A nanobody against a bacterial cold shock domain

The target is a bacterial cold shock domain-containing protein, possibly a single domain of it: MSDRLNGIVKWFSNAKGYGFIQPDEGDDVFVHHADIEMDGYRTLTEGEAVTFELVDNGTKGPRAQAVRRA

The starting binder is a nanobody (VHH): QVQLVESGGGLVQAGGSLRLSCAASGRTSGIQFMGWFRQAPGKEREFVAAILLGDGITYYADSVKGRFTISRDNAKNTVYLQMNSLKPEDTAVYYCAAYSLDEDSDSEDDFDLYWGQGTQVTVSS

Computed backbone of the complex, before any changes:
Amino acid sequence: MSDRLNGIVKWFSNAKGYGFIQPDEGDDVFVHHADIEMDGYRTLTEGEAVTFELVDNGTKGPRAQAVRRA
Amino acid sequence: QVQLVESGGGLVQAGGSLRLSCAASGRTSGIQFMGWFRQAPGKEREFVAAILLGDGITYYADSVKGRFTISRDNAKNTVYLQMNSLKPEDTAVYYCAAYSLDEDSDSEDDFDLYWGQGTQVTVSS
Repeated sequence: MSDRLNGIVKWFSNAKGYGFIQPDEGDDVFVHHADIEMDGYRTLTEGEAVTFELVDNGTKGPRAQAVRRA
Repeated sequence: QVQLVESGGGLVQAGGSLRLSCAASGRTSGIQFMGWFRQAPGKEREFVAAILLGDGITYYADSVKGRFTISRDNAKNTVYLQMNSLKPEDTAVYYCAAYSLDEDSDSEDDFDLYWGQGTQVTVSS
């Protein structure tokens, strides 16, 4: 099982479909709308609590995947 | 592929101001946004500000809202961070960052992250 982390959405651009999450612990991490799991339009709101899996893509840097509203 | 060069750091008294610059070069056509992060000794690197290239929309961390302003030069691929009303808590290494879409990829979510070498900002009381 992948470890899931908790965080707060720091910002998210609805027009561009990406933003950053502030985890409870660790560096702020990038999120793309393709990695958000929800019904309908995939978007996040500043200040929203989320859970996610932190993935290290080597040279691409870390990013959040399987992002869900908490 | 993308090189980021920061400048403008230094030592300043509390209440003072500094202006950081970051020039991007190389394969810059895919850059989606540029921004600033900072890391104080013994702490995690935190987001400070970003500007979305194209529409110019900006985002700020709550801790810097009203004091810092991110802007872009008309010449493009250079961003600035104007830091006013500086506090000792703003002491950190400030890193320029660029998120660039890999234009050779079939996936629209295939971003590359680039970092500058960082510039030291020290705010004395």

The site lies across the target's strands, where Trp11, Tyr18, Phe20, Phe30 and His32 form an aromatic surface bordered by charged residues such as Lys16, Asp28, Lys60 and Arg63. The binder meets it with its three variable loops, CDR1 to CDR3, and part of its framework. Residues are numbered sequentially along each chain, not by an antibody scheme.

All structures and binding effects described here come from prediction, not measurement. Each round alters the template, the best design so far, and a substitution is carried forward only where stated.

The first round makes Asp102Val in CDR3, where the aspartate only grazes the target's Lys60. Relative to the template, the variant is predicted to bind about the same. Valine finds no lasting partner, and the marginal contact it gives up appears to be worth little in this design.

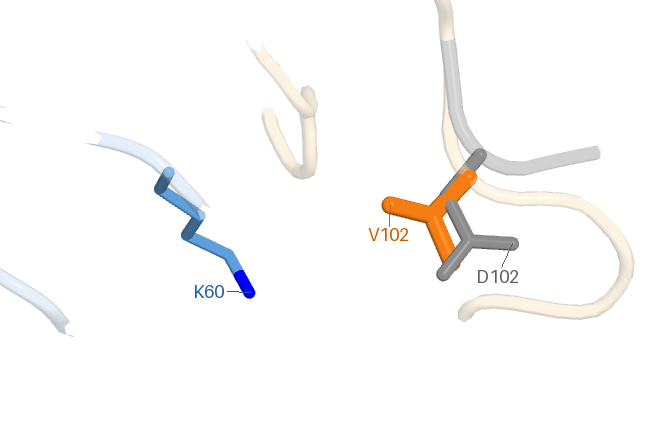
Asp102Val beside the target's Lys60, with the old side chain gray, the new one orange and target residues blue. Throughout, dashed lines are the polar contacts of just the one model drawn; the text counts only contacts that most of the models share.

Glu108Asp shortens a CDR3 side chain that brushes the target's His32. The binder's predicted grip stays much as it was. Aspartate keeps both the charge and the faint contact, so the interface has little to register.

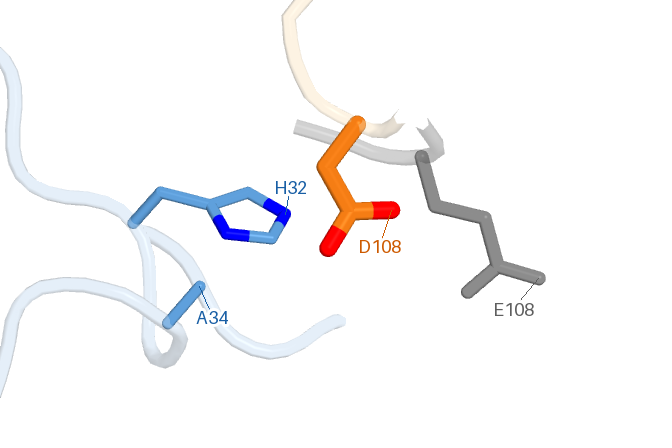
Glu108Asp with the target's His32 and Ala34.

Ala50, in CDR2, lies just within reach of the target's Trp11. With Ala50Leu, predicted binding weakens sharply, and the complex can no longer be modelled reliably. A residue that makes little contact may still have little room, and leucine plausibly crowds the tryptophan or neighboring binder residues.

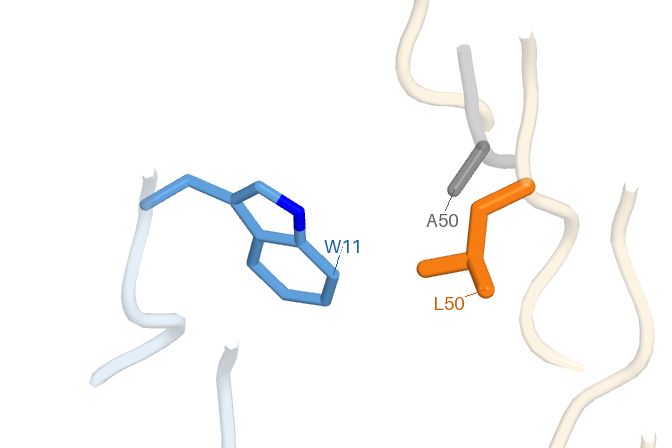
Ala50Leu next to the target's Trp11.

Phe33Ile removes a CDR1 ring that rests against the target's Tyr18 and Phe20. The variant is expected to be a far weaker binder than the template, and it has no well-defined placement on the target. Isoleucine is hydrophobic too, but its branched shape probably cannot replace a flat ring among other rings.

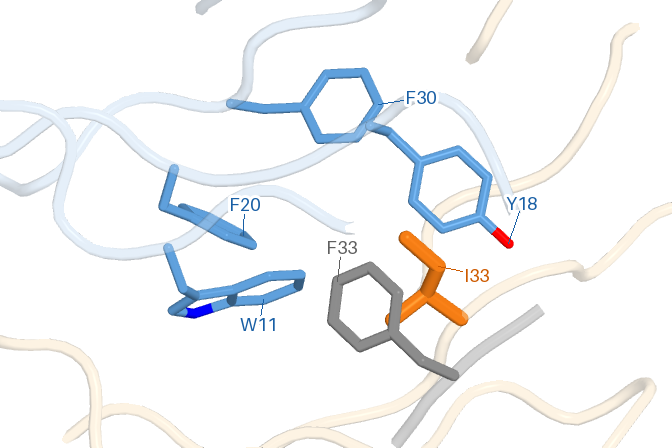
Phe33Ile among the target's Trp11, Tyr18, Phe20 and Phe30.

Gln32Asp changes the adjacent CDR1 residue, which leans on the target's Tyr18. The variant is predicted to bind better than the template. Aspartate keeps that contact, adds a hydrogen bond to Tyr18 and forms a salt bridge with the target's Lys16. A carboxylate seems well suited to a spot offering both a donor and a positive charge. The binder's Arg45 and Phe47 also gain contacts, including hydrogen bonds to the target's Asp28 and Lys10, respectively. This design becomes the template.

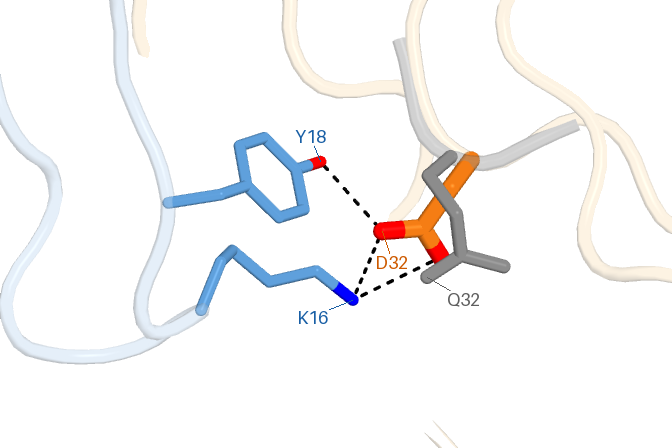
Gln32Asp with the target's Lys16 and Tyr18.

The binder is next altered by Tyr99Trp, at a CDR3 position that lies against the target's Phe20 and Phe30. Its predicted grip is greatly loosened, and no dependable bound arrangement emerges. The larger ring may be hard to accommodate in this template, though there are no reliable contacts to show why.

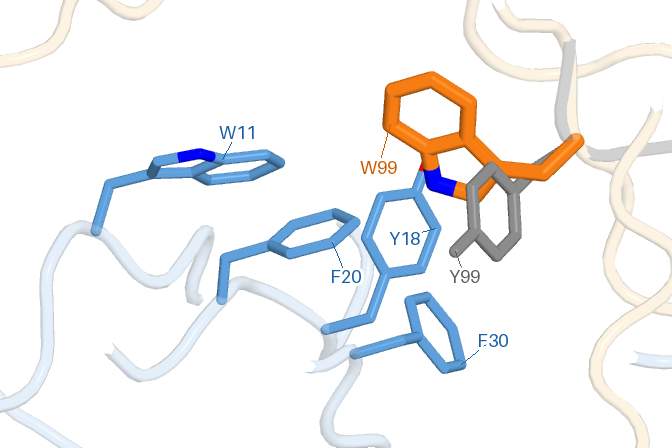
Tyr99Trp, laid onto the template's pose, with the target's Trp11, Tyr18, Phe20 and Phe30.

Asp110, in CDR3, lies against the target's Lys60 and forms a salt bridge with it. With Asp110Ser, modelled binding weakens greatly. Serine makes no persistent contact, and hydrogen bonds from the binder's Asp32 and Phe47 disappear. The binder's Phe111 newly touches the target's His32 and Arg63, but this apparently cannot make up for the missing charge pair.

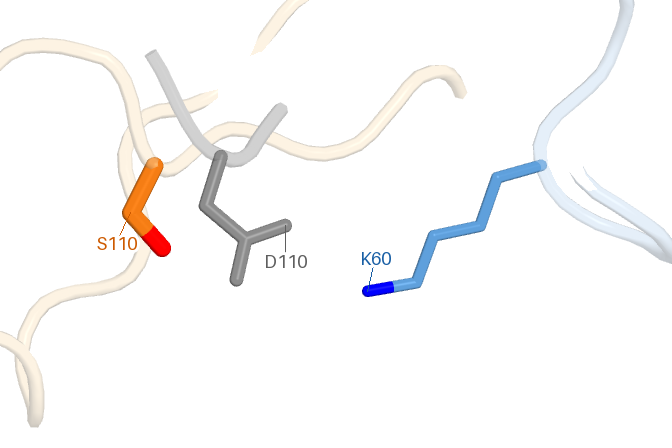
Asp110Ser near the target's Lys60.

Asp110Gly removes the same Lys60 partner by deleting the side chain altogether. The variant is predicted to be a weaker binder than the template, although the drop is smaller than with serine. Glycine holds nothing on the target, and more distant contacts lapse, including that of the binder's Tyr99 with Phe20. The lost salt bridge is again the likely cost; the contacts do not explain why glycine fares less badly.

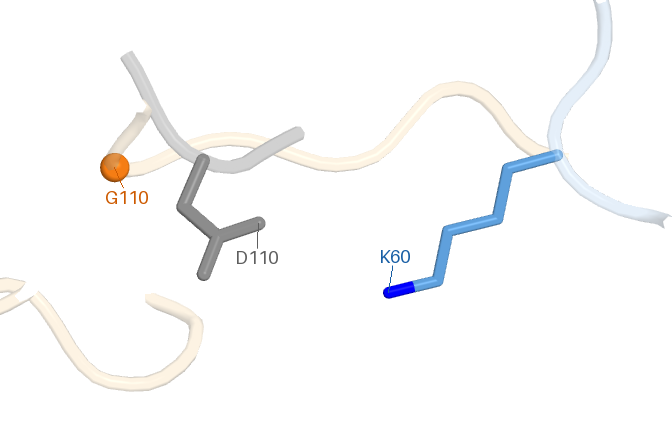
Asp110Gly near the target's Lys60.

Leu52Ile rearranges a CDR2 side chain that, in the current template, touches the target's Tyr18. The variant is expected to bind about as well as the template. Isoleucine reaches the target's Trp11 and Lys16 as well as Tyr18, while the binder's Asp110 loses its close packing with Lys60. Either aliphatic shape seems acceptable, and the wider contact brings no net gain.

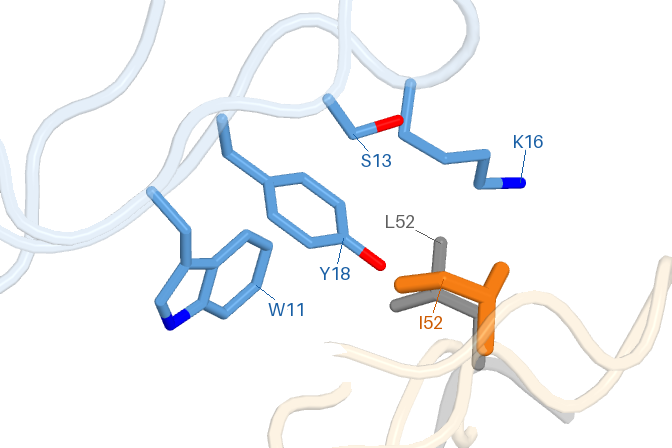
Leu52Ile with the target's Trp11, Ser13, Lys16 and Tyr18.

Asp110Ala puts a methyl group in place of the carboxylate paired with the target's Lys60. The computed grip is much loosened, and the binder's position becomes uncertain. Serine, glycine and alanine all lack the aspartate's charge and reach, and their shared decline suggests that the pairing matters.

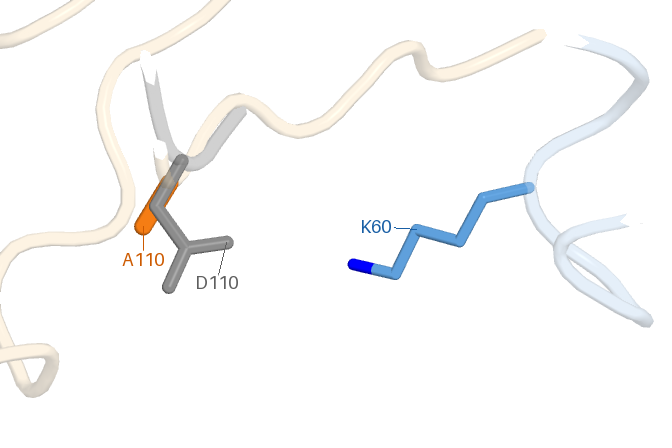
Asp110Ala near the target's Lys60.

Ala50Leu returns, now on the template carrying Asp32, with the alanine still only skimming the target's Trp11. Predicted binding again weakens sharply, and no trustworthy complex results. The repetition supports the inference that space here is tight.

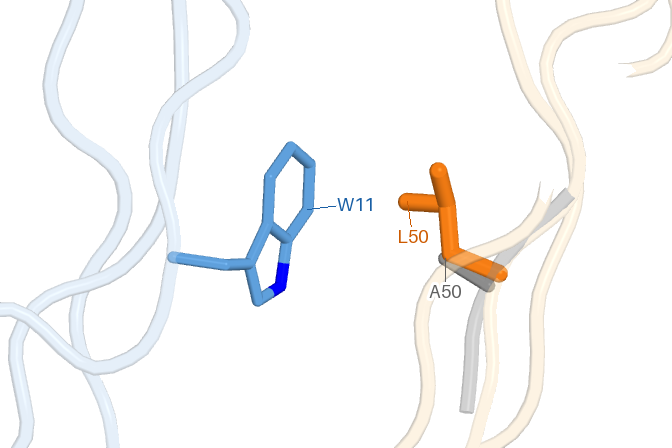
Ala50Leu next to the target's Trp11.

Leu52Phe places a ring where the binder's leucine meets the target's Tyr18. The variant is predicted to be a much weaker binder than the template. Yet phenylalanine touches the target's Trp11, Ser13, Lys16 and Tyr18, so the contacts alone do not explain the result. Since the leucine-sized isoleucine is tolerated, the ring may be too bulky to settle without strain.

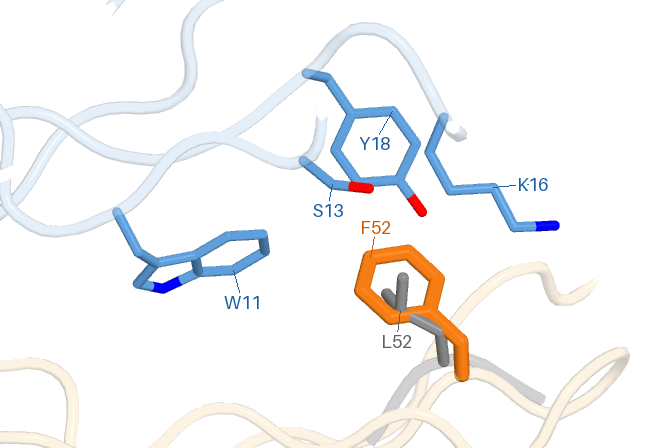
Leu52Phe with the target's Trp11, Ser13, Lys16 and Tyr18.

Asp32Val replaces the CDR1 carboxylate that bonds to the target's Lys16 and Tyr18. Relative to the template, the variant is expected to bind far worse, and it cannot be placed with confidence. Valine offers neither charge nor side-chain hydrogen bonding. Taken with the original glutamine, this suggests a position that needs polarity and does best with an acid.

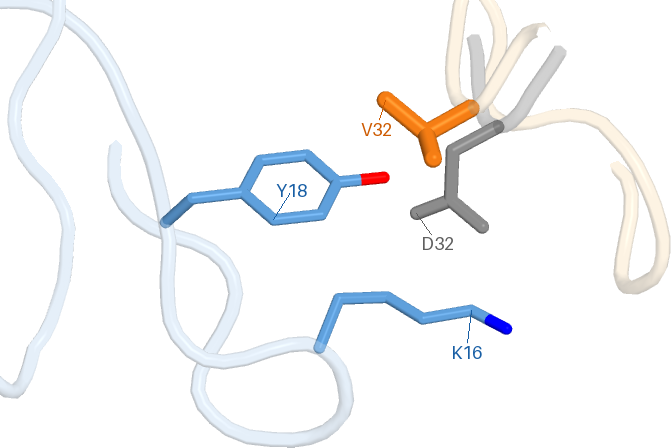
Asp32Val with the target's Lys16 and Tyr18.

Phe33Ile is tried on this template too, again removing the ring that contacts the target's Tyr18 and Phe20. The predicted grip is severely loosened, leaving no credible binding mode. The neighboring Asp32 apparently does not relieve the need for the ring.

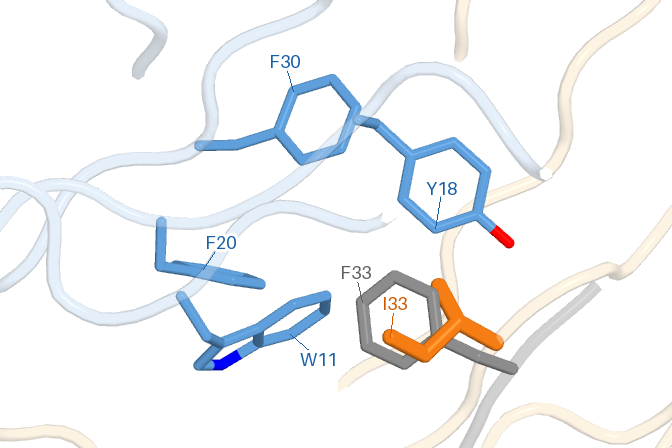
Phe33Ile among the target's Trp11, Tyr18, Phe20 and Phe30.

Leu113, in CDR3, makes only glancing contact with the target's Thr59, Lys60 and Gly61. With Leu113Gln, predicted binding improves. Glutamine settles against Lys60 and Gly61 and hydrogen-bonds to the backbone of Lys60 and Pro62. Its amide probably satisfies exposed main-chain groups that leucine cannot. The binder's Asp109 and Asp112 also pack more closely, against the target's Ala34 and Lys60 respectively, though Phe47 loses its hydrogen bond to Lys10. The template now carries Gln32Asp + Leu113Gln.

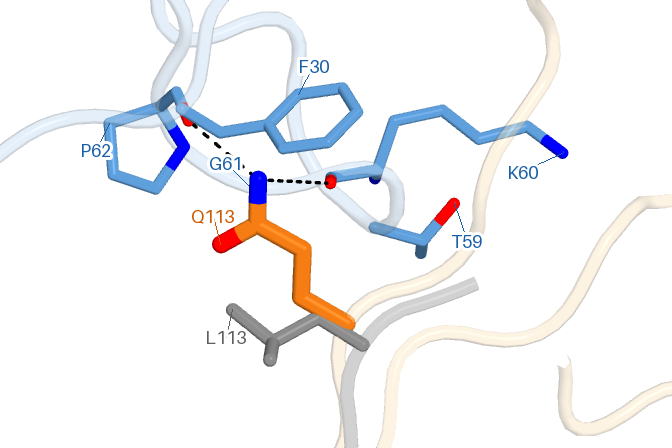
Leu113Gln with the target's Phe30, Thr59, Lys60, Gly61 and Pro62.

Tyr59Leu changes a CDR2 residue that covers the target's Trp11 and Ser13 and hydrogen-bonds to the serine. The variant is expected to be a far weaker binder than the template. Leucine retains Trp11 but loses Ser13, and the binder's Phe33 trades contact with the target's Phe30 for Trp11. Tyrosine probably suits this spot because it serves an aromatic and a polar neighbor at once.

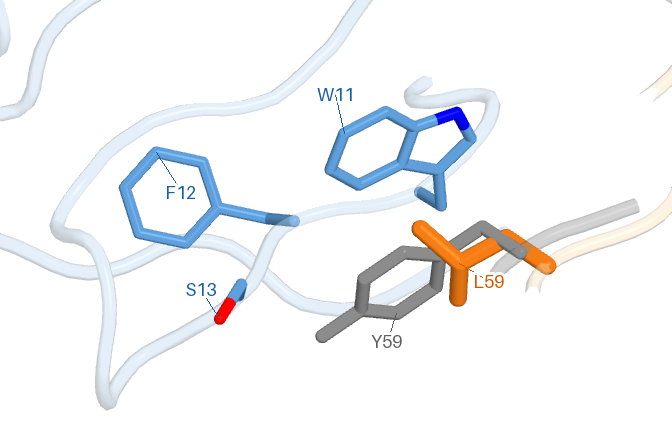
Tyr59Leu with the target's Trp11, Phe12 and Ser13.

Gln113Thr shortens the binder side chain that bonds to the target's backbone at Lys60 and Pro62. The variant is predicted to bind far worse than the template, and its docking is left unresolved. Threonine is polar, but likely too short to make the same bonds. Its branching near the main chain, which leucine and glutamine lack, may also disturb CDR3.

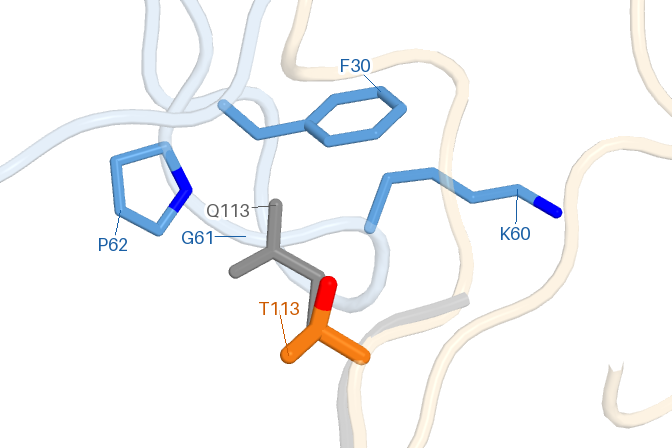
Gln113Thr, laid onto the template's pose, with the target's Phe30, Lys60, Gly61 and Pro62.

The binder is again altered by Tyr99Trp, where tyrosine still rests on the target's Phe20 and Phe30. This time its predicted grip is tightened. Tryptophan touches the same phenylalanines, perhaps covering them more fully, but the contacts do not explain the reversal. The only sequence difference from the earlier attempt is Gln113, which may steady CDR3 enough to seat the larger ring. Trp99 joins the template.

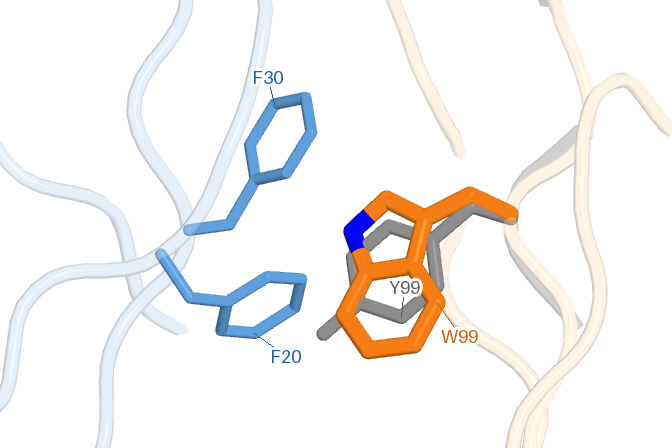
Tyr99Trp against the target's Phe20 and Phe30.

Asp102Phe revisits a CDR3 aspartate that, in this template, forms a salt bridge with the target's Lys60. With the substitution, predicted binding weakens greatly. Phenylalanine scarcely reaches the lysine, and salt bridges from the binder's Asp32 to Lys16 and from its Glu46 to Lys10 vanish too. Valine was tolerated here when the contact was marginal, so the cost may reflect the since-formed charge pair, the ring's bulk, or both.

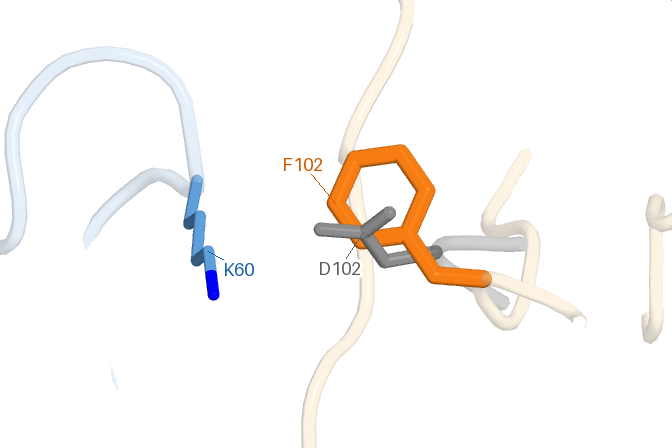
Asp102Phe near the target's Lys60.

The best design carries Gln32Asp + Tyr99Trp + Leu113Gln. It is predicted to bind far better than the starting nanobody, through a confidently modelled interface.

Its sequence is: QVQLVESGGGLVQAGGSLRLSCAASGRTSGIDFMGWFRQAPGKEREFVAAILLGDGITYYADSVKGRFTISRDNAKNTVYLQMNSLKPEDTAVYYCAAWSLDEDSDSEDDFDQYWGQGTQVTVSS

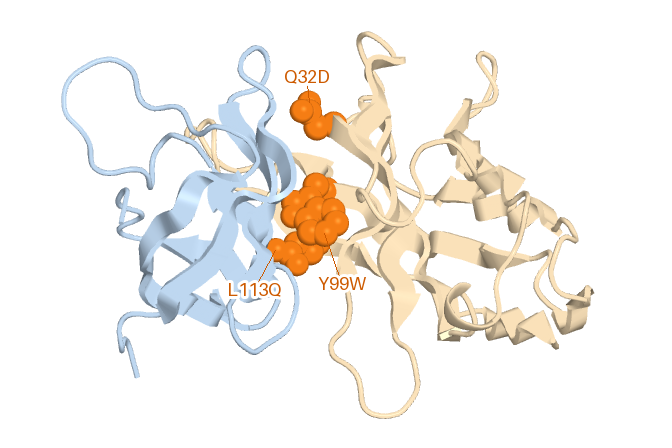
The final complex, with the target pale blue, the binder pale orange and the side chains that differ from the start as orange spheres.

The predictions favor a binder that answers this target's rings with rings. Phe33 lies against the target's Tyr18, Phe20 and Phe30, and Tyr59 serves its Trp11 and Ser13; the aliphatic replacements tried at both fare poorly. Position 99 faces Phe20 and Phe30, with tryptophan preferred to tyrosine only in the presence of Gln113. The binder's Phe37, Phe47 and Phe111 add to this cover, though they remain untested.

Around the aromatic center, the predictions favor acids opposite the target's lysines: Asp32 for Lys16, and Asp110 and, in the final setting, Asp102 for Lys60. The untested Asp112 and Asp109 pair with Lys60 and Arg63. Position 113 does best with glutamine, long and polar enough to bond to the target's backbone at Lys60 and Pro62.

The changes to avoid, by these predictions, are neutralizing an acid that is engaged with a lysine, shortening Gln113, and adding bulk near the target's Trp11, where the binder does best with alanine at position 50 and leucine or isoleucine at 52.